A surface that mixes greasy side chains with charges of both signs is awkward to bind, because covering the nonpolar groups can also cut their charged neighbours off from water. The target here, a DUF4258 domain-containing protein from the Parcubacteria group, posed that problem. Its site consisted mostly of strands bearing aromatic, aliphatic and polar residues, flanked by a basic stretch of helix and an acidic loop.

Target sequence: MSIIFTIHAKKRMIERGISRNDVEKCITNPSRIFVESEKMRYFQKSFSDDTLEVVAETRGRHYIIITAYFL

Starting binder, an 89-residue helical miniprotein: GDEEDELEEEEESAADLRALIAMYRGIMQFLDETLAERLRGLSGARKRAVLERKREKFRRRLHAYPPEHRAIVEAYYKAASERMEALAR

Backbone model:
Amino acid sequence: MSIIFTIHAKKRMIERGISRNDVEKCITNPSRIFVESEKMRYFQKSFSDDTLEVVAETRGRHYIIITAYFL
Amino acid sequence: GDEEDELEEEEESAADLRALIAMYRGIMQFLDETLAERLRGLSGARKRAVLERKREKFRRRLHAYPPEHRAIVEAYYKAASERMEALAR
């Protein structure tokens, strides 16, 4: 699956100091995944001092990144 | 252009609100599973330092949310702070 960032997600990431690399690490090697529905996935990754959650929608062969935030 | 941005923002606003609701679940899960384990075995002073550090992160992060979502996020952070106090006892 490939990862696609929406304009909205990029805005939120900039506001929150989250890099594309952070999101890619979270998606590819998560600490935990919560599956809300067939289309919606919530990926969590614990870094040294923070835990990132990434909200993604599956669409075909892509994860569309909706938003991301630190917990 | 501008129309595309407005449409995209409207569609993602609903998804963003759903994500805010799920954020509460994520925070509470993190506190109960990860933070609680980290606190186990720490002195009272070290537990306090961990909590104070987390509260400061909450305060700084609140300003990264748009005004229309801040009340909800602030309520989440207040509930999280109370949960952390309970976990530290």
């Amino acid at each position: 699956m490939s990862i696609i960032f929406t304009i909205h997600a990029k805005k939120r990431m900039i506001e929150r100091g989250i890099s594309r690399n952070d999101v890619e690490k979270c998606i590819t090697n998560p600490s935990r995944i919560f599956v809300e529905s067939e289309k919606m996935r919530y990926f969590q990754k614990s870094f040294s001092d923070d835990t990132l959650e990434v909200v993604a929608e599956t669409r075909g062969r892509h994860y569309i990144i909706i938003t991301a935030y630190f917990l | 252009g501008d129309e595309e941005d407005e449409l995209e923002e409207e569609e993602e606003s609903a998804a963003d609100l759903r994500a805010l609701i799920a954020m509460y679940r994520g925070i509470m899960q993190f506190l109960d599973e990860t933070l609680a384990e980290r606190l186990r075995g720490l002195s009272g002073a070290r537990k306090r330092a961990v909590l104070e550090r987390k509260r400061e992160k909450f305060r700084r992060r609140l300003h990264a949310y748009p005004p229309e979502h801040r009340a909800i996020v602030e309520a989440y952070y207040k509930a999280a702070s109370e949960r952390m106090e309970a976990l530290a006892r």

All structures and binding outcomes below were computed, and none was checked by experiment.

In the starting model, the binder's first helix lay across the target's strands, while its second helix reached the target's Asp49, Asp50 and terminal Leu71. Each variant was built on the best design so far and compared with it.

## Variant 1: A19H and R25V

With A19H and R25V, binding was expected to decrease. The binder's Ala19 had rested against the target's Val55 and made a backbone hydrogen bond to Tyr69, whereas histidine leaned on the target's Ile66 and Thr67. Valine at 25 gave up the arginine's contact with the target's Phe34, and the binder's Lys57 lost its salt bridge to Asp49. Either substitution could have been responsible, and neither was kept.

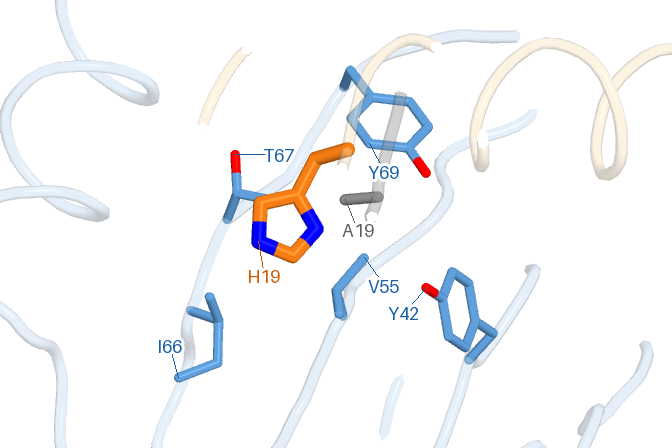
A19H near the target's Val55, Ile66, Thr67 and Tyr69, with the old side chain gray, the new one orange and target residues blue. The close-ups each come from a single predicted structure, whose polar contacts are dashed; a bond that most other predictions lack is treated as absent in the text.

## Variant 2: R18K

With R18K, the predicted association seemed to hold. The binder's Arg18 had formed a salt bridge with the target's Glu36, while the shorter lysine found no lasting partner. That ion pair probably contributed little, as is common for exposed charges that water can readily solvate. With nothing gained, arginine stayed.

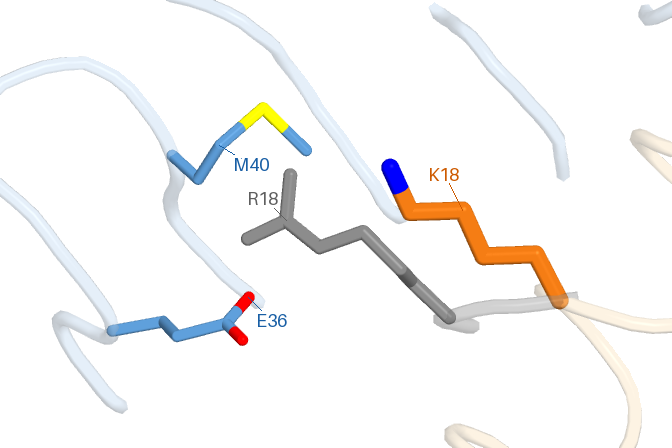
R18K beside the target's Glu36 and Met40.

## Variant 3: E8R and G26V

When E8R and G26V were introduced, predicted binding declined sharply. The variant could not be placed reliably on the target. The binder's Glu8 had made no persistent contact, while Gly26 had just brushed the target's Gln44, Glu53 and Leu71. A branched valine may have crowded that close approach, although the charge reversal at 8 could not be excluded. Both were dropped.

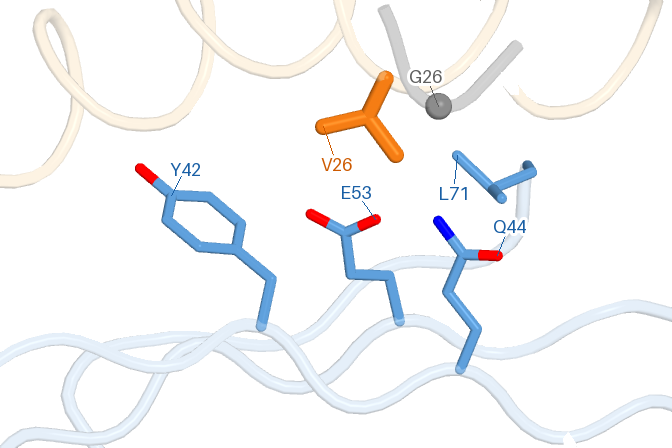
G26V among the target's Tyr42, Gln44, Glu53 and Leu71.

## Variant 4: R25M and I27R

With R25M and I27R in place, modelled binding fell steeply. No dependable complex emerged. The binder's Arg25 had lain against the target's Phe34, and Ile27 against its Leu71. Putting a charge beside that leucine was a plausible cost, but methionine also removed a charge at 25, and the two effects could not be separated. The starting design remained the best so far.

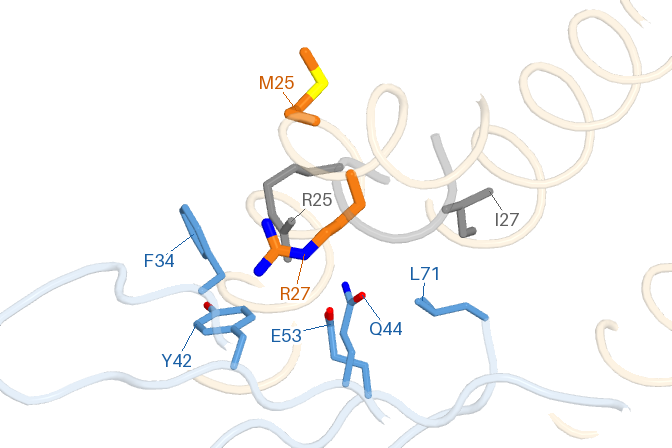
I27R and R25M, laid onto the earlier design's pose, near the target's Phe34, Tyr42 and Leu71.

## Variant 5: A15G

For A15G, the prediction was essentially no change in binding. The binder's Ala15 had only grazed the target's Ile66, and glycine similarly grazed its His8. The methyl group apparently did little at this stage, and alanine was retained.

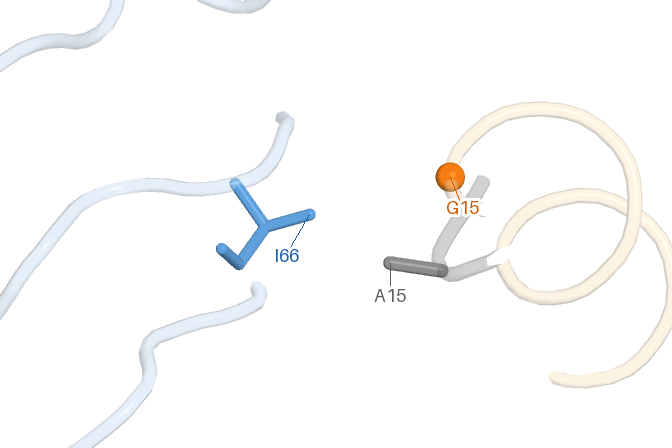
A15G next to the target's Ile66.

## Variant 6: G26F

Once G26F was made, binding was expected to weaken. Where the binder's glycine had made only glancing contacts, phenylalanine pressed against the target's Phe34, Tyr42, Glu53 and Leu71. More contact did not mean a better fit: the ring may have crowded the helix or shielded Glu53 from water without offering a polar partner. Glycine stayed.

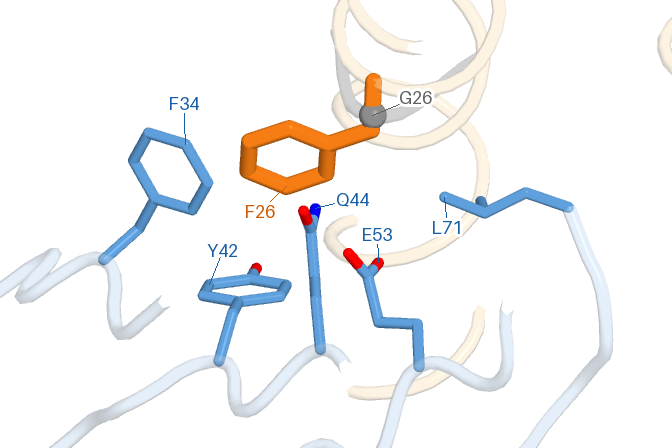
G26F surrounded by the target's Phe34, Tyr42, Glu53 and Leu71.

## Variant 7: E9G and T34V

With E9G and T34V, the modelled association seemed to improve. Binder position 9 had no regular target contact before or after, while Val34 lightly touched the target's Arg32, which threonine had not steadily done. The pose shifted, bringing the binder's Gln29 against the target's Phe34 and breaking the salt bridge from the binder's Glu33 to Arg32.

The gain may have come from this repositioning, but the contacts did not show which substitution caused it. Both were carried forward in the new best design so far.

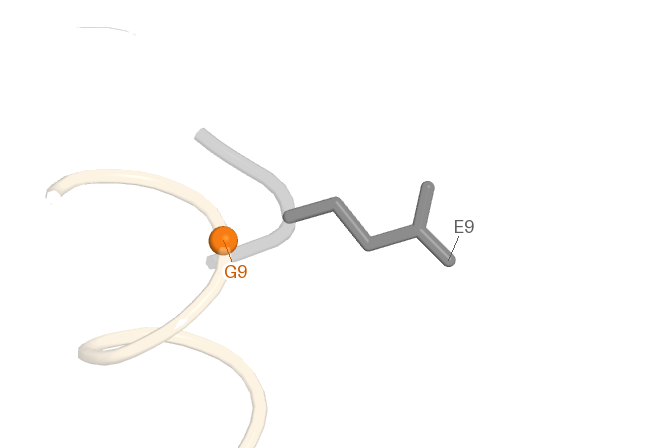
E9G, with the old binder laid onto the new pose and no target residue close enough to be drawn.

## Variant 8: S81G

When S81G was introduced, predicted binding declined. Position 81, in the binder's third helix, had no stable contact with the target in either form. Nevertheless the pose moved: the binder's Arg25 settled against the target's Phe34, and Arg61 lost its hydrogen bond to the backbone of the target's Leu71. Glycine tends to destabilize helices, so it may have loosened the scaffold behind the interface. Serine was kept.

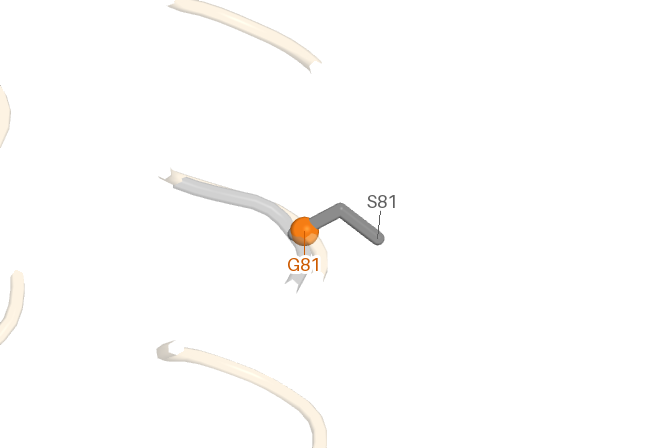
S81G, with no target residue near enough to be drawn.

## Variant 9: M23N

With M23N in place, computed binding fell a long way. The binder's Met23 had packed against the target's Tyr69 and made a backbone hydrogen bond to it; with asparagine, no convincing bound arrangement was found. A flexible, nonpolar methionine can mould itself to an aromatic ring, which a short polar amide does poorly. This single substitution suggested an important hydrophobic contact, and methionine remained.

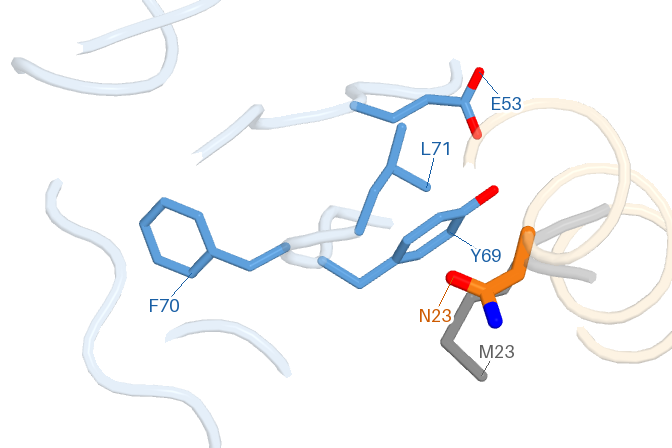
M23N near the target's Glu53, Tyr69, Phe70 and Leu71.

## Variant 10: D16K

The predicted effect of D16K was a large decrease in binding. The binder's Asp16 had hydrogen-bonded to the target's His8 and formed a salt bridge with its Arg12. The lysine variant had no well-defined position on the target. Reversing the charge presumably replaced attraction with repulsion beside this basic helix, so aspartate stayed.

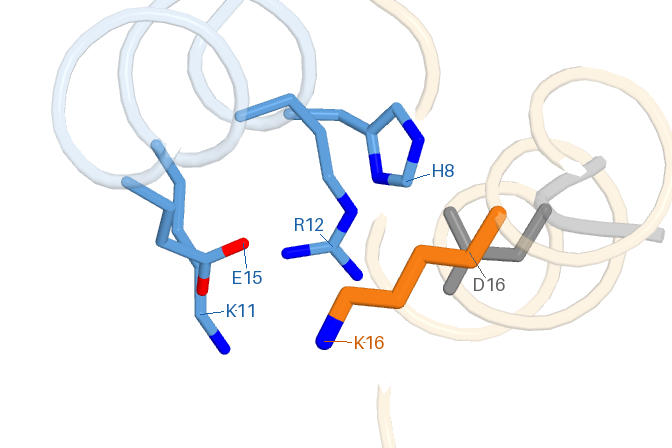
D16K, laid onto the earlier design's pose, facing the target's His8, Lys11, Arg12 and Glu15.

## Variant 11: A22F

Once A22F was included, binding was expected to decrease. The binder's Ala22 had sat against the target's Tyr42. Phenylalanine kept that contact and added one with the target's Glu36, while the binder's Glu33 regained its salt bridge to Arg32. These additions did not explain the loss, though a bulky ring beside a carboxylate may have been a poor match. Alanine was retained.

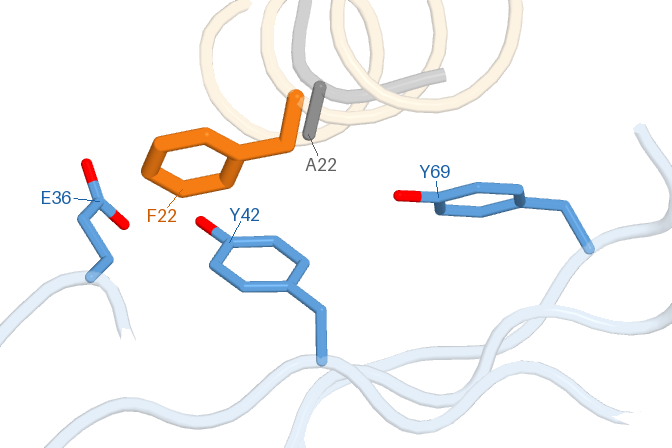
A22F beside the target's Glu36, Tyr42 and Tyr69.

## Variant 12: A19I and G26R

With A19I and G26R, the predicted association deteriorated greatly. The binder's Ile19 touched the target's Thr67, as alanine had. Arg26 reached the target's Phe34 and Tyr42 and formed a salt bridge with Glu53. Elsewhere, however, the binder lost the hydrogen bonds from Asp16 to His8 and from Met23 to Tyr69, along with Gln29's packing on Phe34.

Extra bulk at one or both positions probably disturbed the seating of the helix, at a cost the new ion pair could not repay. Neither substitution was kept.

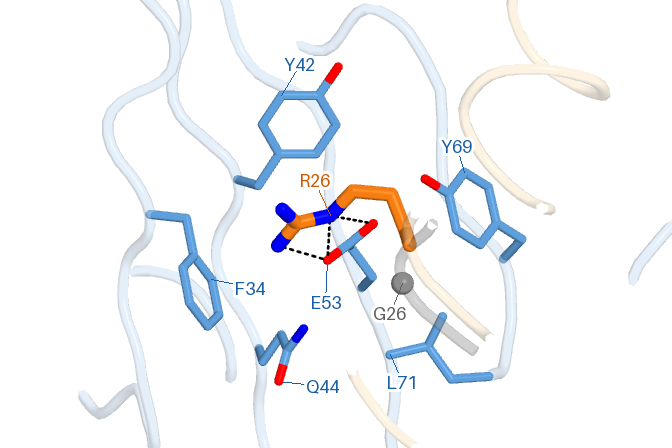
G26R among the target's Phe34, Tyr42, Glu53 and Leu71.

## Variant 13: R61L

When R61L was introduced, predicted binding improved. The binder's Arg61 had looked well connected, with a salt bridge to the target's Asp50, packing on Phe70 and a hydrogen bond to the Leu71 backbone. Leucine instead nestled against the target's Tyr69 and Arg16, whose side chain offers a nonpolar stem.

The pose shifted too. The binder's Asp16 now packed on His8, Arg18 paired with Glu57, and Ala22 made a backbone hydrogen bond to Tyr42. In exchange, its Met23 lost the hydrogen bond to Tyr69, Ile27 loosened from Leu71, and Phe30 left Thr51. Leucine plausibly supplied hydrophobic packing while removing a positive charge near the target's Arg16. This became the best design so far.

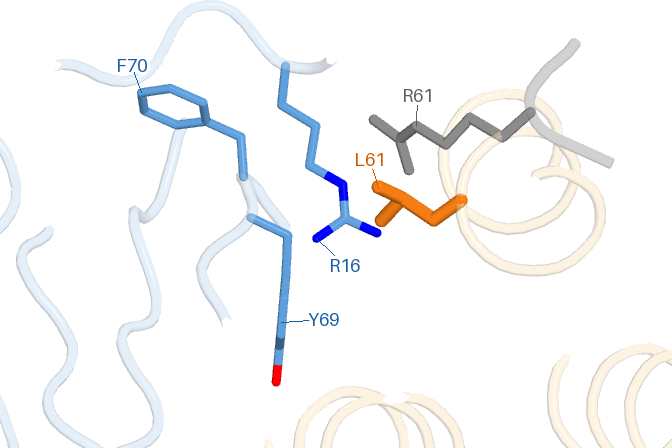
R61L, with the old binder laid onto the new pose, near the target's Arg16, Tyr69 and Phe70.

## Variant 14: A22L and L61N

With A22L and L61N in place, modelled binding fell heavily. The binder's Leu22 preserved the backbone hydrogen bond to the target's Tyr42 and added packing on Val55. Asn61, however, gave up the target's Arg16 and Tyr69 and only skimmed Phe70. The binder's Phe58 also left Leu71, its Tyr65 moved from Arg12 to Arg16, and its Phe30 returned to Thr51. Position 61 was the likelier culprit, though this pair alone could not establish that. Both substitutions were discarded.

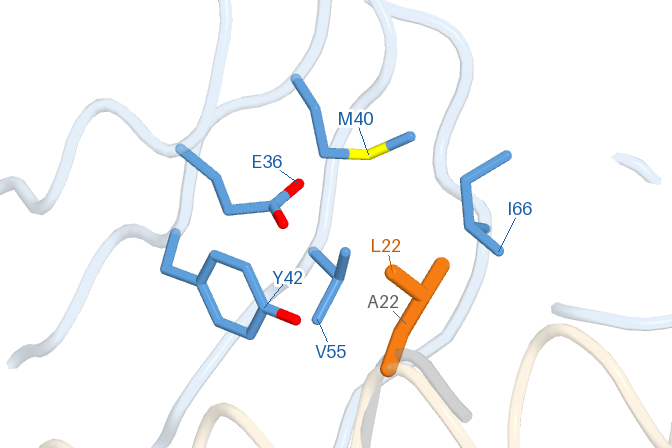
A22L near the target's Met40, Tyr42, Val55 and Ile66.

## Variant 15: A19L and L61W

For A19L with L61W, the prediction was a large drop in binding. No trustworthy complex was obtained. The binder's Ala19 had fitted against the target's His8 and Thr67, and Leu61 against its Arg16 and Tyr69. Both replacements were nonpolar but larger, so overfilling at either position was a reasonable guess. Neither was adopted.

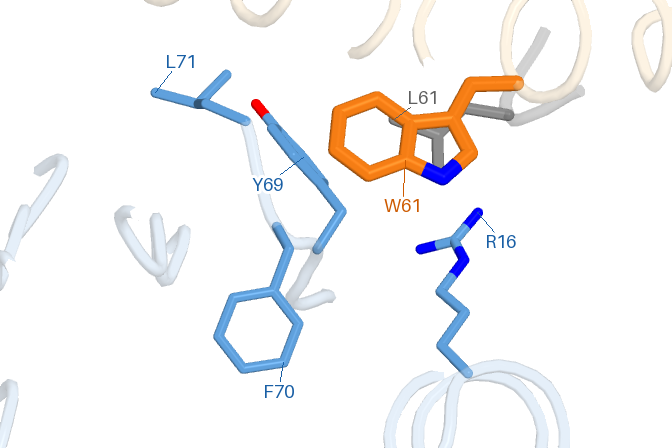
L61W beside the target's Arg16, Tyr69, Phe70 and Leu71.

## Variant 16: A22D and I27V

Once A22D and I27V were made, binding was expected to decrease greatly. The model again failed to settle on a bound arrangement. The binder's Ala22 had made a backbone hydrogen bond to the target's Tyr42, while Ile27 only brushed its Glu53 and Leu71. Placing a carboxylate close to the target's tyrosine and valine seemed more disruptive than trimming isoleucine, but neither change was tested alone. Both were dropped.

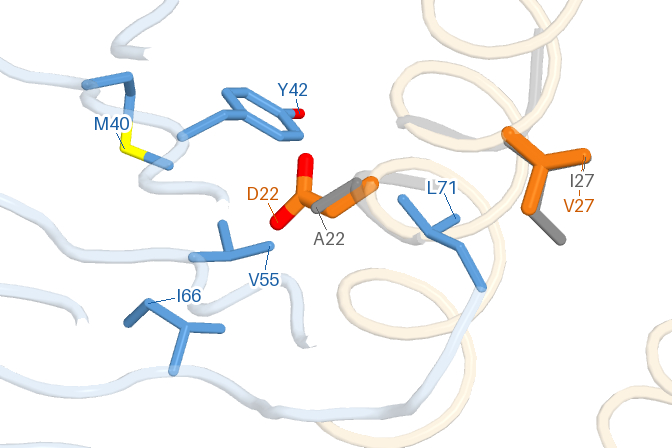
A22D and I27V near the target's Tyr42, Val55, Ile66 and Leu71.

## Variant 17: L61N

With L61N alone, the predicted association deteriorated sharply. Asparagine lost the leucine's packing on the target's Arg16 and Tyr69, and made only faint contact with Phe70 and Leu71. The binder's Lys54 and Lys57 stopped packing on Leu71, and Lys57 moved its hydrogen bond from that residue's backbone to the backbone of Asp49. New contacts from the binder's Ala64 and Tyr65 to Arg16 did not compensate.

L61N was thus enough to produce a loss like that of variant 14, leaving the effect of A22L unresolved. Leucine stayed.

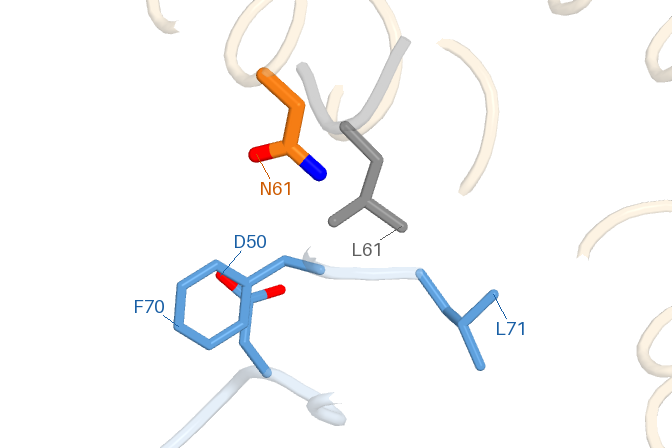
L61N, with the old binder laid onto the new pose, near the target's Asp50, Phe70 and Leu71.

## What the predictions favored

The best design overall was variant 13, which carried E9G, T34V and R61L. It was predicted to bind far better than the starting design, and its interface was modelled with confidence.

Final sequence: GDEEDELEGEEESAADLRALIAMYRGIMQFLDEVLAERLRGLSGARKRAVLERKREKFRRLLHAYPPEHRAIVEAYYKAASERMEALAR

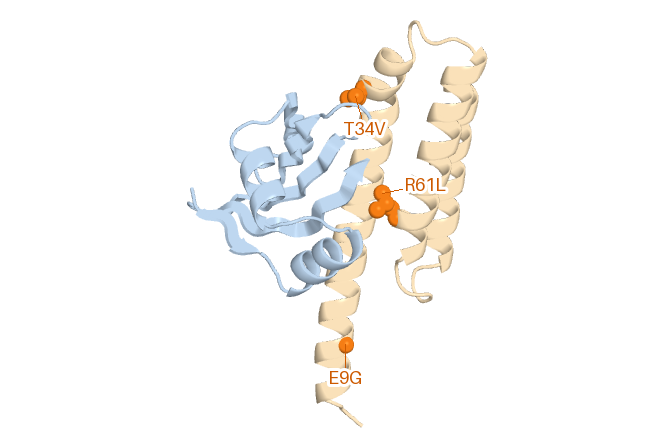
The final complex, with the target pale blue, the binder pale orange and the side chains that differ from the start as orange spheres.

The predictions favored nonpolar side chains of moderate size around the target's Tyr69: methionine at binder position 23 and leucine at 61. They also favored an acid at binder position 16, facing the target's His8 and Arg12. Single substitutions supported all three choices. In the final model, the binder's Phe30, Lys54, Lys57 and Phe58 also surrounded the target's Leu71, while Gln29 and Val34 met its Phe34 and Arg32, although these roles were not tested individually.

Along the binder's first helix, the predictions favored small residues at 22 and 26, and probably at 19, which was only ever enlarged alongside another substitution. The changes to avoid were bulk at those close approaches, a positive charge at 16, a short polar side chain at 23 or 61, and glycine at 81 in the supporting helix.